Interviewer: The target is TubC N-terminal docking domain-containing protein, from Comamonadaceae: MTPEAILADLILCGIEPSVTPDKTGIVVPAGKLTEAQRAAVLGHKPALIACILESARVTALLLEAAMRRCDERPDSDKARQDMREEILGTPPHLRPDLLDYFLSDPGSLK

The starting nanobody, numbered sequentially along its chain, is: QLQLVESGGGLVQAGGSLRLSCTASGSSHQAGWFRQGPGKEREFVASIALANVIPYYADSVKGRFTISRDNAKNTLYLQMNSLKSEDTAVYYCAATEFMGLFKWNSHWGKGTRVTVSS

Folding the sequences together gives this model.
Amino acid sequence: MTPEAILADLILCGIEPSVTPDKTGIVVPAGKLTEAQRAAVLGHKPALIACILESARVTALLLEAAMRRCDERPDSDKARQDMREEILGTPPHLRPDLLDYFLSDPGSLK
Amino acid sequence: QLQLVESGGGLVQAGGSLRLSCTASGSSHQAGWFRQGPGKEREFVASIALANVIPYYADSVKGRFTISRDNAKNTLYLQMNSLKSEDTAVYYCAATEFMGLFKWNSHWGKGTRVTVSS
């Protein structure tokens, strides 16, 4: 299974993995994984870490793009915070699609 | 609440095909299929993102199953080809609903049975 498929599995099950600050480990909630999910995470650990870190990079770009759009409009501080929170609430593996959305079609941002 | 209704399950001979459908009451950011065989844990089958950009598959179904989505109809499909007895399971549709702020919720259908006889 690809690391993206592993993430999709976990996210659809309400499980959000993260990477340790030293970038060598994966943190998952104790007791929340099935045997198959645990095996997939352990068996693909380096690739899954890389996938999660790439999602973090995309998230930074997405936040920057969204805040730049807020700067172009007289949006309130609350509207900016709501946008930031909405982005961070998007599953990490879906954030590249959302970034493309923000960058490609202004009509979708009404 | 986002509601998901699966259909298309049934009895089929090994080597046959079935197409599952899941109709949603609204749009979602990610949707997918899971299955639970007799005496087994629920396992991931396939998923697809909002933009229908990249589908993801479990290794056991890759090359045999195809996930697709019709956004105009809020319907998710699973085309299952070259079915094996090991594919016998209750198939569940799942979706995440982006509700803004810190909230995304996972929703599940009631399942549709697929039985593959040899």
């Amino acid at each position: 299974m690809t690391p993206e498929a592993i993430l999709a599995d976990l996210i659809l099950c309400g499980i959000e993995p993260s990477v340790t600050p030293d970038k060598t480990g994966i943190v998952v909630p104790a007791g929340k994984l099935t045997e198959a999910q645990r095996a997939a995470v352990l068996g693909h650990k380096p690739a899954l870490i890389a996938c999660i870190l790439e999602s973090a990079r995309v998230t930074a770009l997405l936040l920057e793009a969204a805040m730049r759009r807020c700067d172009e409009r007289p949006d309130s501080d609350k509207a900016r915070q709501d946008m930031r929170e909405e982005i961070l609430g998007t599953p990490p593996h879906l954030r590249p699609d959302l970034l493309d959305y923000f960058l490609s079609d202004p009509g979708s941002l009404k | 609440q986002l509601q998901l209704v699966e259909s298309g399950g049934g009895l089929v001979q090994a080597g046959g095909s079935l197409r599952l459908s899941c109709t949603a009451s609204g749009s979602s950011h990610q949707a997918g299929w899971f299955r639970q065989g007799p005496g087994k844990e629920r396992e991931f089958v396939a998923s697809i993102a909002l933009a229908n950009v990249i589908p993801y598959y479990a290794d056991s179904v890759k090359g045999r199953f195809t996930i697709s989505r019709d956004n105009a109809k809020n319907t998710l499909y699973l085309q299952m080809n070259s079915l094996k007895s090991e594919d016998t399971a209750v198939y569940y549709c799942a979706a995440t609903e982006f509700m803004g702020l810190f909230k995304w919720n996972s929703h599940w259908g009631k399942g549709t049975r697929v039985t593959v006889s040899s």

Designer: All structures and binding effects here are computational predictions, not experimental measurements.

Interviewer: What does the binder swap Q30L do?

Designer: Q30 has no reliable contacts, since the model cannot place the starting binder. The swap is predicted to impair binding and is dropped. The variant's placement is also uncertain, so the comparison is tentative and unexplained.

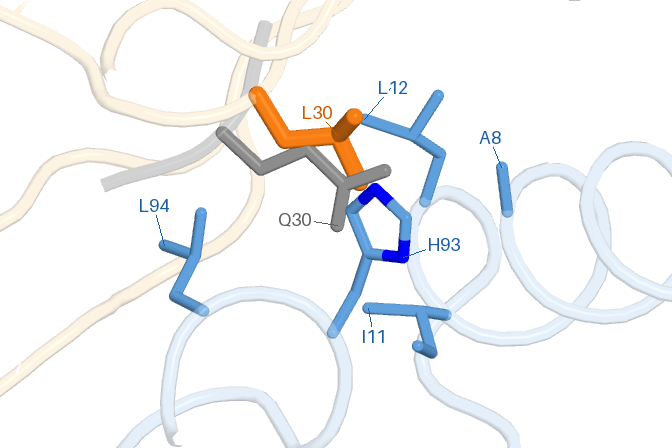
Q30L, with the old side chain gray, the new one orange, and target residues including A8, L12 and H93 blue. Only one of the repeated predictions is pictured each time, with dashes for its possible hydrogen bonds; a bond that most other predictions lack is treated as absent in the text.

Interviewer: And T96L/F98R?

Designer: Neither old residue has dependable contacts. The pair is predicted to improve binding and becomes the current lead. L96 rests against target I11 and L12, while R98 grazes target E86. Leucine plausibly supplies a hydrophobic foothold, though neither swap is tested alone.

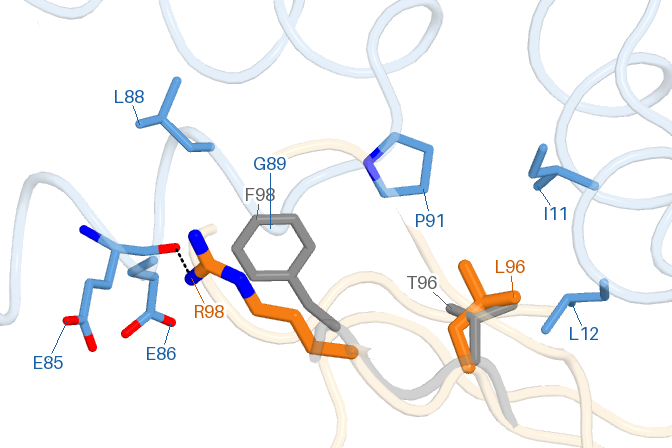
T96L/F98R near target I11, L12 and E86, with the old binder laid onto the new pose.

Interviewer: What about L101G/F102G/S106T?

Designer: L101 and F102 make no consistent contact, while S106 hydrogen-bonds to the backbone of target L12. The combination is predicted to strengthen binding and is kept. T106 retains that bond and also packs against L12, G102 brushes target L88 and G89, and G101 stays free. Threonine's extra methyl or a less bulky loop could be responsible.

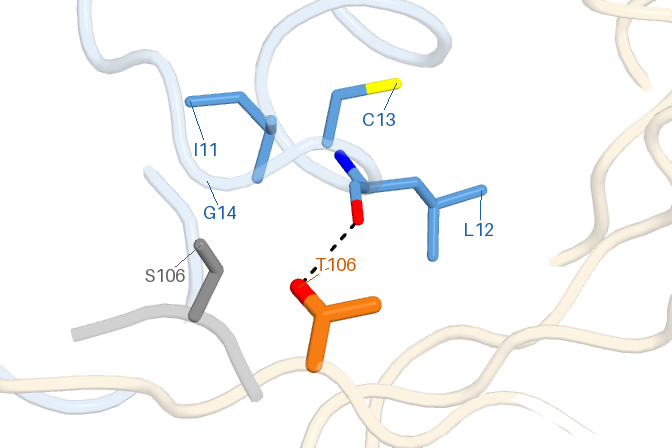
S106T beside target I11, L12, C13 and G14.

Interviewer: How does R98N fare?

Designer: R98 now lies against target G89. Predicted binding is essentially unchanged, so the current lead keeps arginine. Asparagine touches the same glycine, suggesting this contact needs no charge.

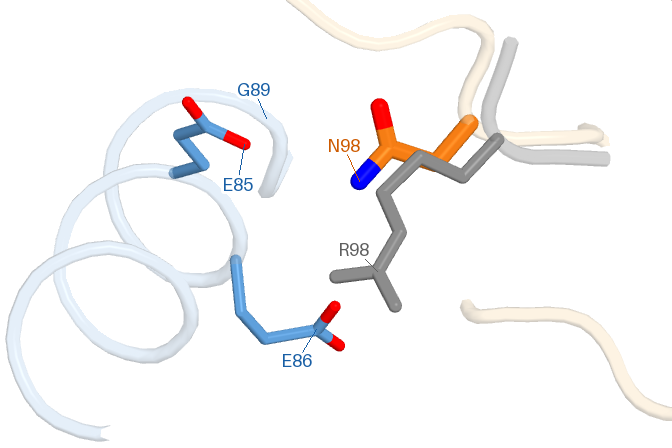
R98N near target E85, E86 and G89.

Interviewer: And T106V?

Designer: T106 packs against target L12 and bonds to its backbone. Valine is predicted to weaken binding sharply, so threonine stays. The model can no longer place the binder reliably. Valine has a similar shape but no hydroxyl, which points to the hydrogen bond as an anchor.

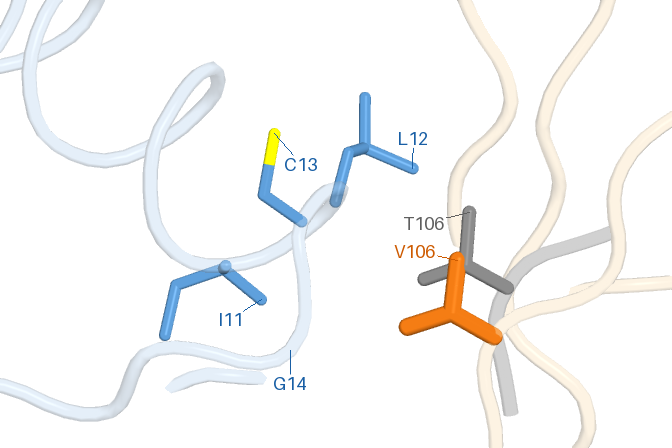
T106V beside target L12, C13 and G14.

Interviewer: What happens with W104N?

Designer: W104 covers target G89 and P91 and hydrogen-bonds to the G89 backbone. Binding is about as likely, by the model, and tryptophan stays. Asparagine preserves the bond without the packing, so the large ring seems dispensable.

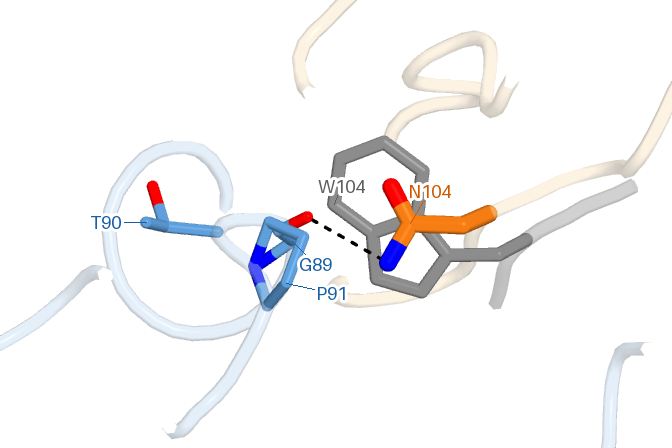
W104N near target G89, T90 and P91.

Interviewer: What about S47T/L96P/R98K?

Designer: S47 skims target A8 and L12, L96 contacts target I11, L12 and P91, and R98 meets target G89. The variant is far less likely to bind, by the model, and is discarded. No dependable pose emerges. Proline may distort the backbone and remove hydrophobic packing, but its effect isn't isolated.

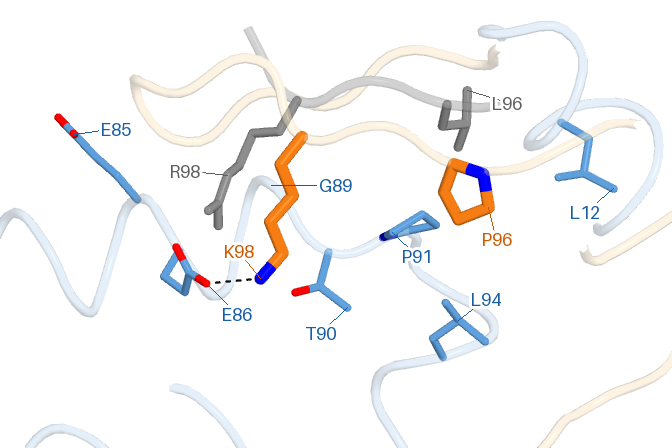
L96P/R98K near target L12, G89 and P91.

Interviewer: And V53L/R98K/T106V?

Designer: V53 has no stable partner, R98 touches target G89, and T106 bonds to target L12. These swaps are predicted to impair binding greatly, and none is kept. The pose becomes uncertain. Losing the hydroxyl at 106 could suffice, given the result for T106V alone.

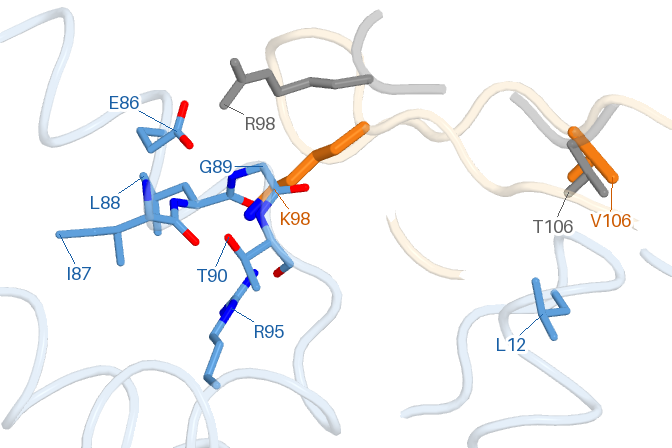
R98K/T106V near target L12 and G89, with the variant laid onto the earlier design's pose.

Interviewer: What does A51R do?

Designer: A51 makes no lasting target contact. Arginine is predicted to improve binding and joins the current lead. It forms a salt bridge with target E86, and binder W104 gains contact with target P92. The long, positive side chain probably reaches an acid that alanine cannot.

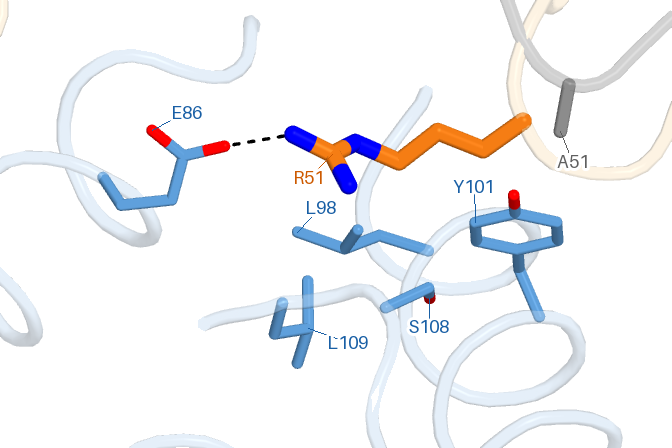
A51R near target E86, L98 and Y101.

Interviewer: How about A49I/N52F/L96H?

Designer: A49 sits against target L94, N52 against target D97, and L96 against target L12 and P91. The set is predicted to weaken binding severely and is dropped. With no trustworthy pose, the cause is open: larger residues may crowd the interface, or histidine may be too polar for its hydrophobic surroundings.

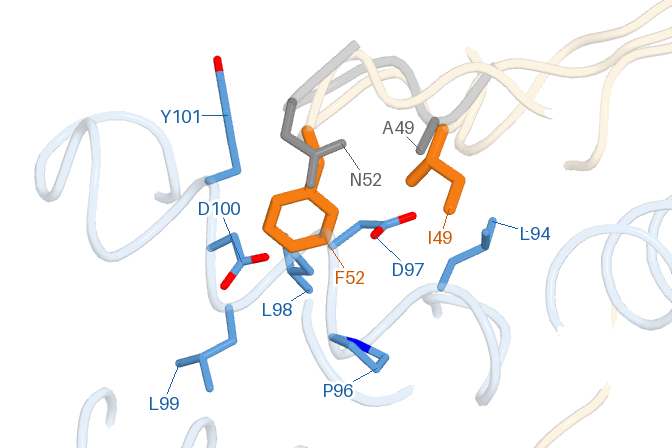
A49I/N52F near target L94 and D97, with the variant laid onto the earlier design's pose.

Interviewer: And N52S/V53G/W104R?

Designer: N52 contacts target D97, V53 remains free, and W104 now lies against target I11, E16, P91 and P92. By the model, this variant is far more likely to bind, and it becomes the current lead. R104 forms a salt bridge with target E16, bonds to the target's G89 backbone and packs against its P91, despite the like charge of target R95 nearby. S52 only grazes target D97, and G53 has no steady partner.

Elsewhere, binder H29 gains target T90, and binder Q30 and Y56 gain target A8. Binder L96 loses packing on target P91, as does R98 on target E86 and G89. The new charge pair is a plausible cause, but the swaps share the credit.

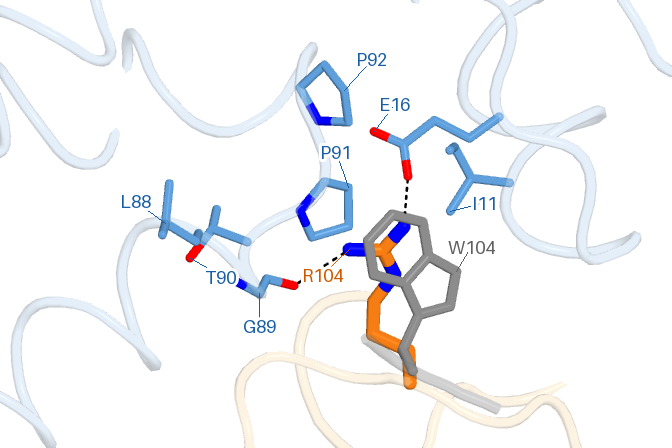
W104R near target E16, G89 and P91.

Interviewer: What about A94Y/L96V?

Designer: Binder A94 lightly touches target L12, and L96 packs against it. The pair is predicted to impair binding heavily and is rejected. The binder has no reliable placement. Tyrosine may not fit, or valine may be too short to reach.

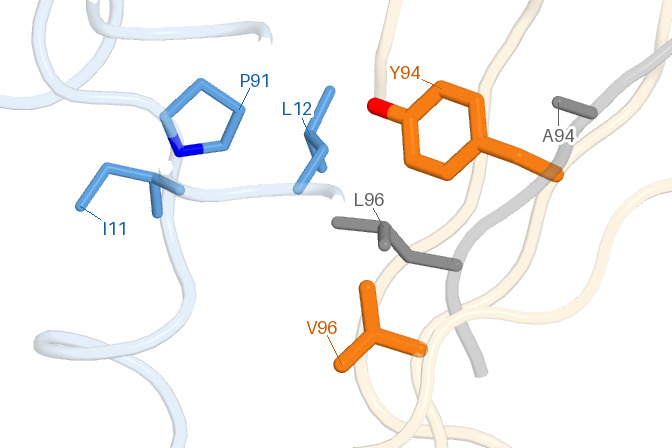
A94Y/L96V near target I11, L12 and P91.

Interviewer: What does R98N do in the current lead?

Designer: R98 now forms a salt bridge with target E86. This time the swap is predicted to weaken binding, so arginine stays. N98 merely brushes target E85 and G89, and binder F44 loses target A8. The earlier swap probably cost nothing because there was then no salt bridge to lose.

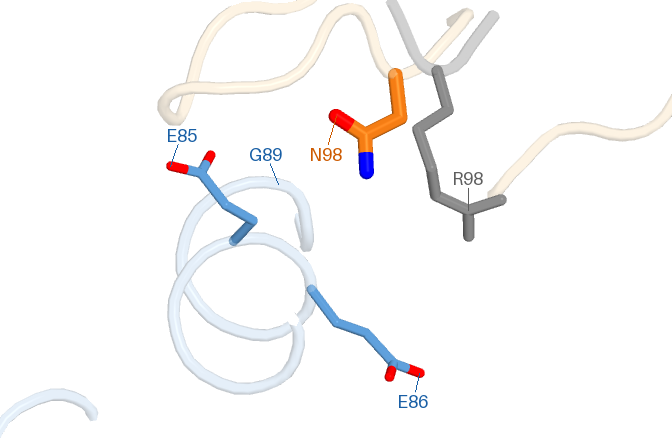
R98N beside target E85, E86 and G89.

Interviewer: And I54L/Y56F/G102E?

Designer: I54 grazes target D97, Y56 nestles among target E4, A5, A8, H93 and L94, and G102 skims target E85, L88 and G89. Binding is much less likely, by the model, and the current lead stands. No pose is convincing. Glutamate might repel target E85, or the tyrosine hydroxyl might matter.

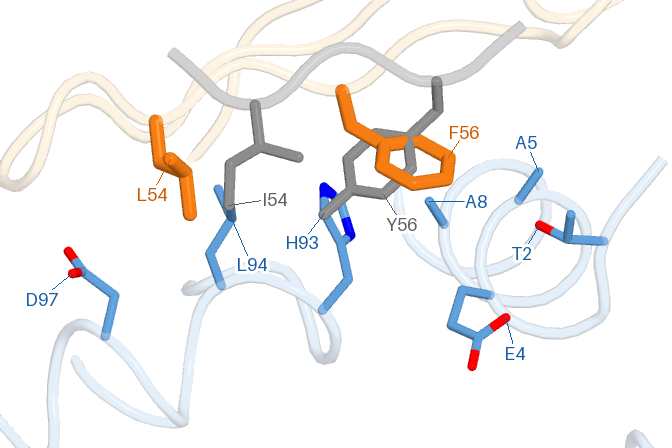
I54L/Y56F near target E4, A8, H93 and D97.

Interviewer: How does H29S/I54P/R98D fare?

Designer: H29 rests on target T90 and P91, I54 brushes target D97, and R98 pairs with target E86. The swaps are predicted to weaken binding greatly and are dropped. S29 just reaches target G89, D98 just reaches target E85, and P54 has no stable contact. Binder R104 loses target G89 and P91, and binder E41 nears the like-charged target E35. A few contacts form elsewhere, but putting an acid beside target glutamates probably contributes to the loss.

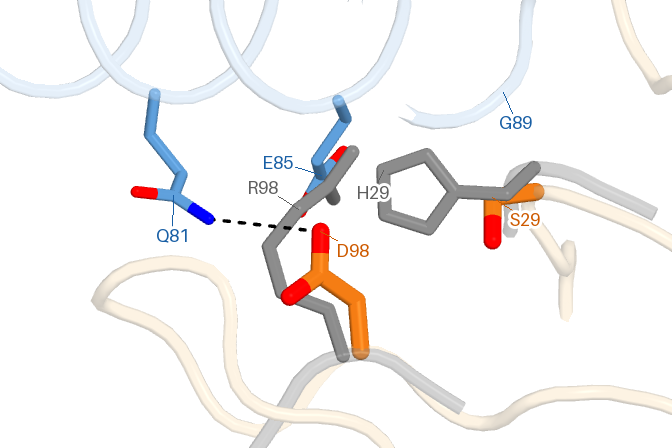
H29S/R98D near target Q81, E85 and G89, with the old binder laid onto the new pose.

Interviewer: What about G101H/G102R/R104L?

Designer: The G101 backbone bonds to target E85, G102 skims target E85, L88 and G89, and R104 engages target E16, G89 and P91. This set is predicted to impair binding sharply and isn't kept. H101 loses steady contact, R102 grazes target E16, and L104 packs against that glutamate without pairing its charge. Binder Q30, F34 and F44 also lose some packing. Lost polar bonds or a stiffer loop could explain it.

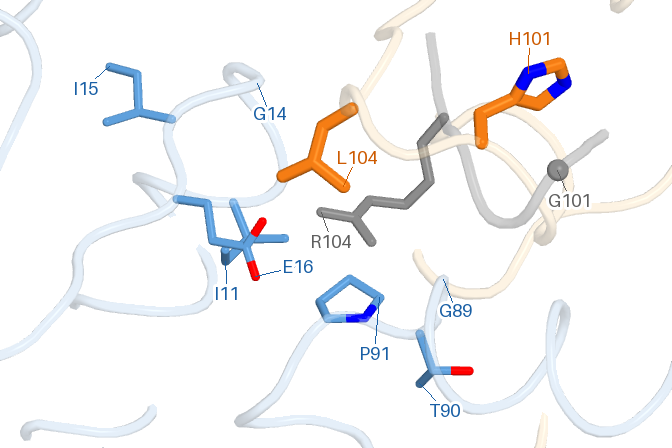
G101H/R104L near target E16, G89 and P91.

Interviewer: And G32I/A95M/G102S?

Designer: G32 and A95 lightly touch target L12, while G102 brushes target E85, L88 and G89. The variant is far less likely to bind, by the model, and is set aside. Its placement is unresolved. Every swap enlarges a small residue, so crowding is plausible.

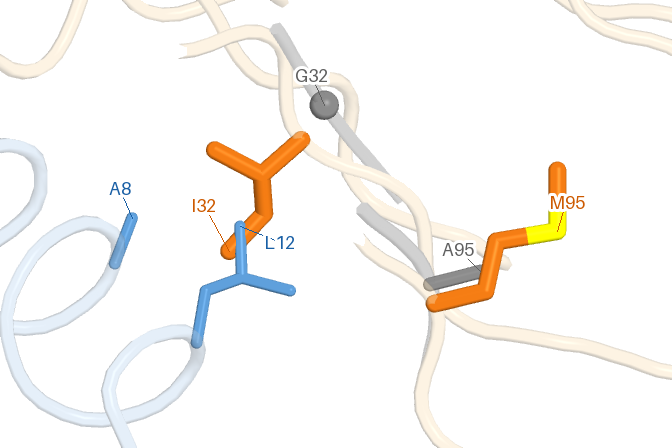
G32I/A95M near target A8 and L12, with the variant laid onto the earlier design's pose.

Interviewer: Which design is best overall?

Designer: The one carrying A51R/N52S/V53G/T96L/F98R/L101G/F102G/W104R/S106T. By the model, it is far more likely to bind than the start, and its interface is confidently placed.

Its sequence is: QLQLVESGGGLVQAGGSLRLSCTASGSSHQAGWFRQGPGKEREFVASIALRSGIPYYADSVKGRFTISRDNAKNTLYLQMNSLKSEDTAVYYCAALERMGGGKRNTHWGKGTRVTVSS

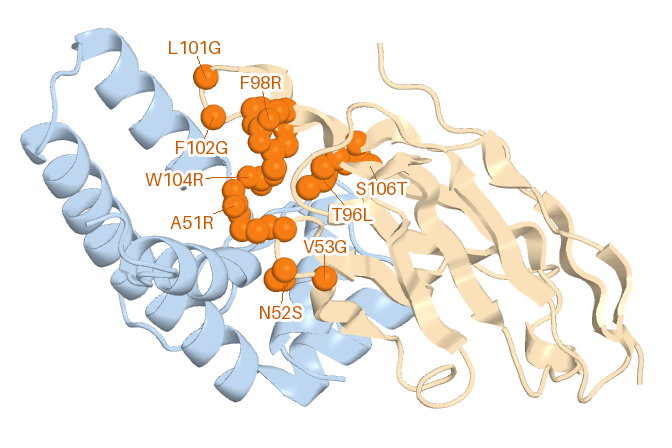
The final complex, with the target pale blue, the binder pale orange and side chains that differ from the start as orange spheres.

Interviewer: What does this target want from a binder?

Designer: The predictions favor packing around target L12 and C13, supplied by binder L96, F34 and W108, plus a hydroxyl at binder 106 for the L12 backbone. They favor arginines at binder 98 and 104, facing target E86 and E16, though only 98 is isolated by a single swap. Arginine also helps at binder 51, where it ends up against target L98 instead of E86. Binder Y56, F44 and Q30 surround target A8, while binder H29 covers target T90 and P91.

The clearest things to avoid are losing the hydroxyl at 106 and the salt bridge at 98. Combined swaps suggest, less certainly, keeping leucine at binder 96, glycines at 101 and 102, and small residues at 32, 49, 94 and 95, with no acids facing target E85 and E86.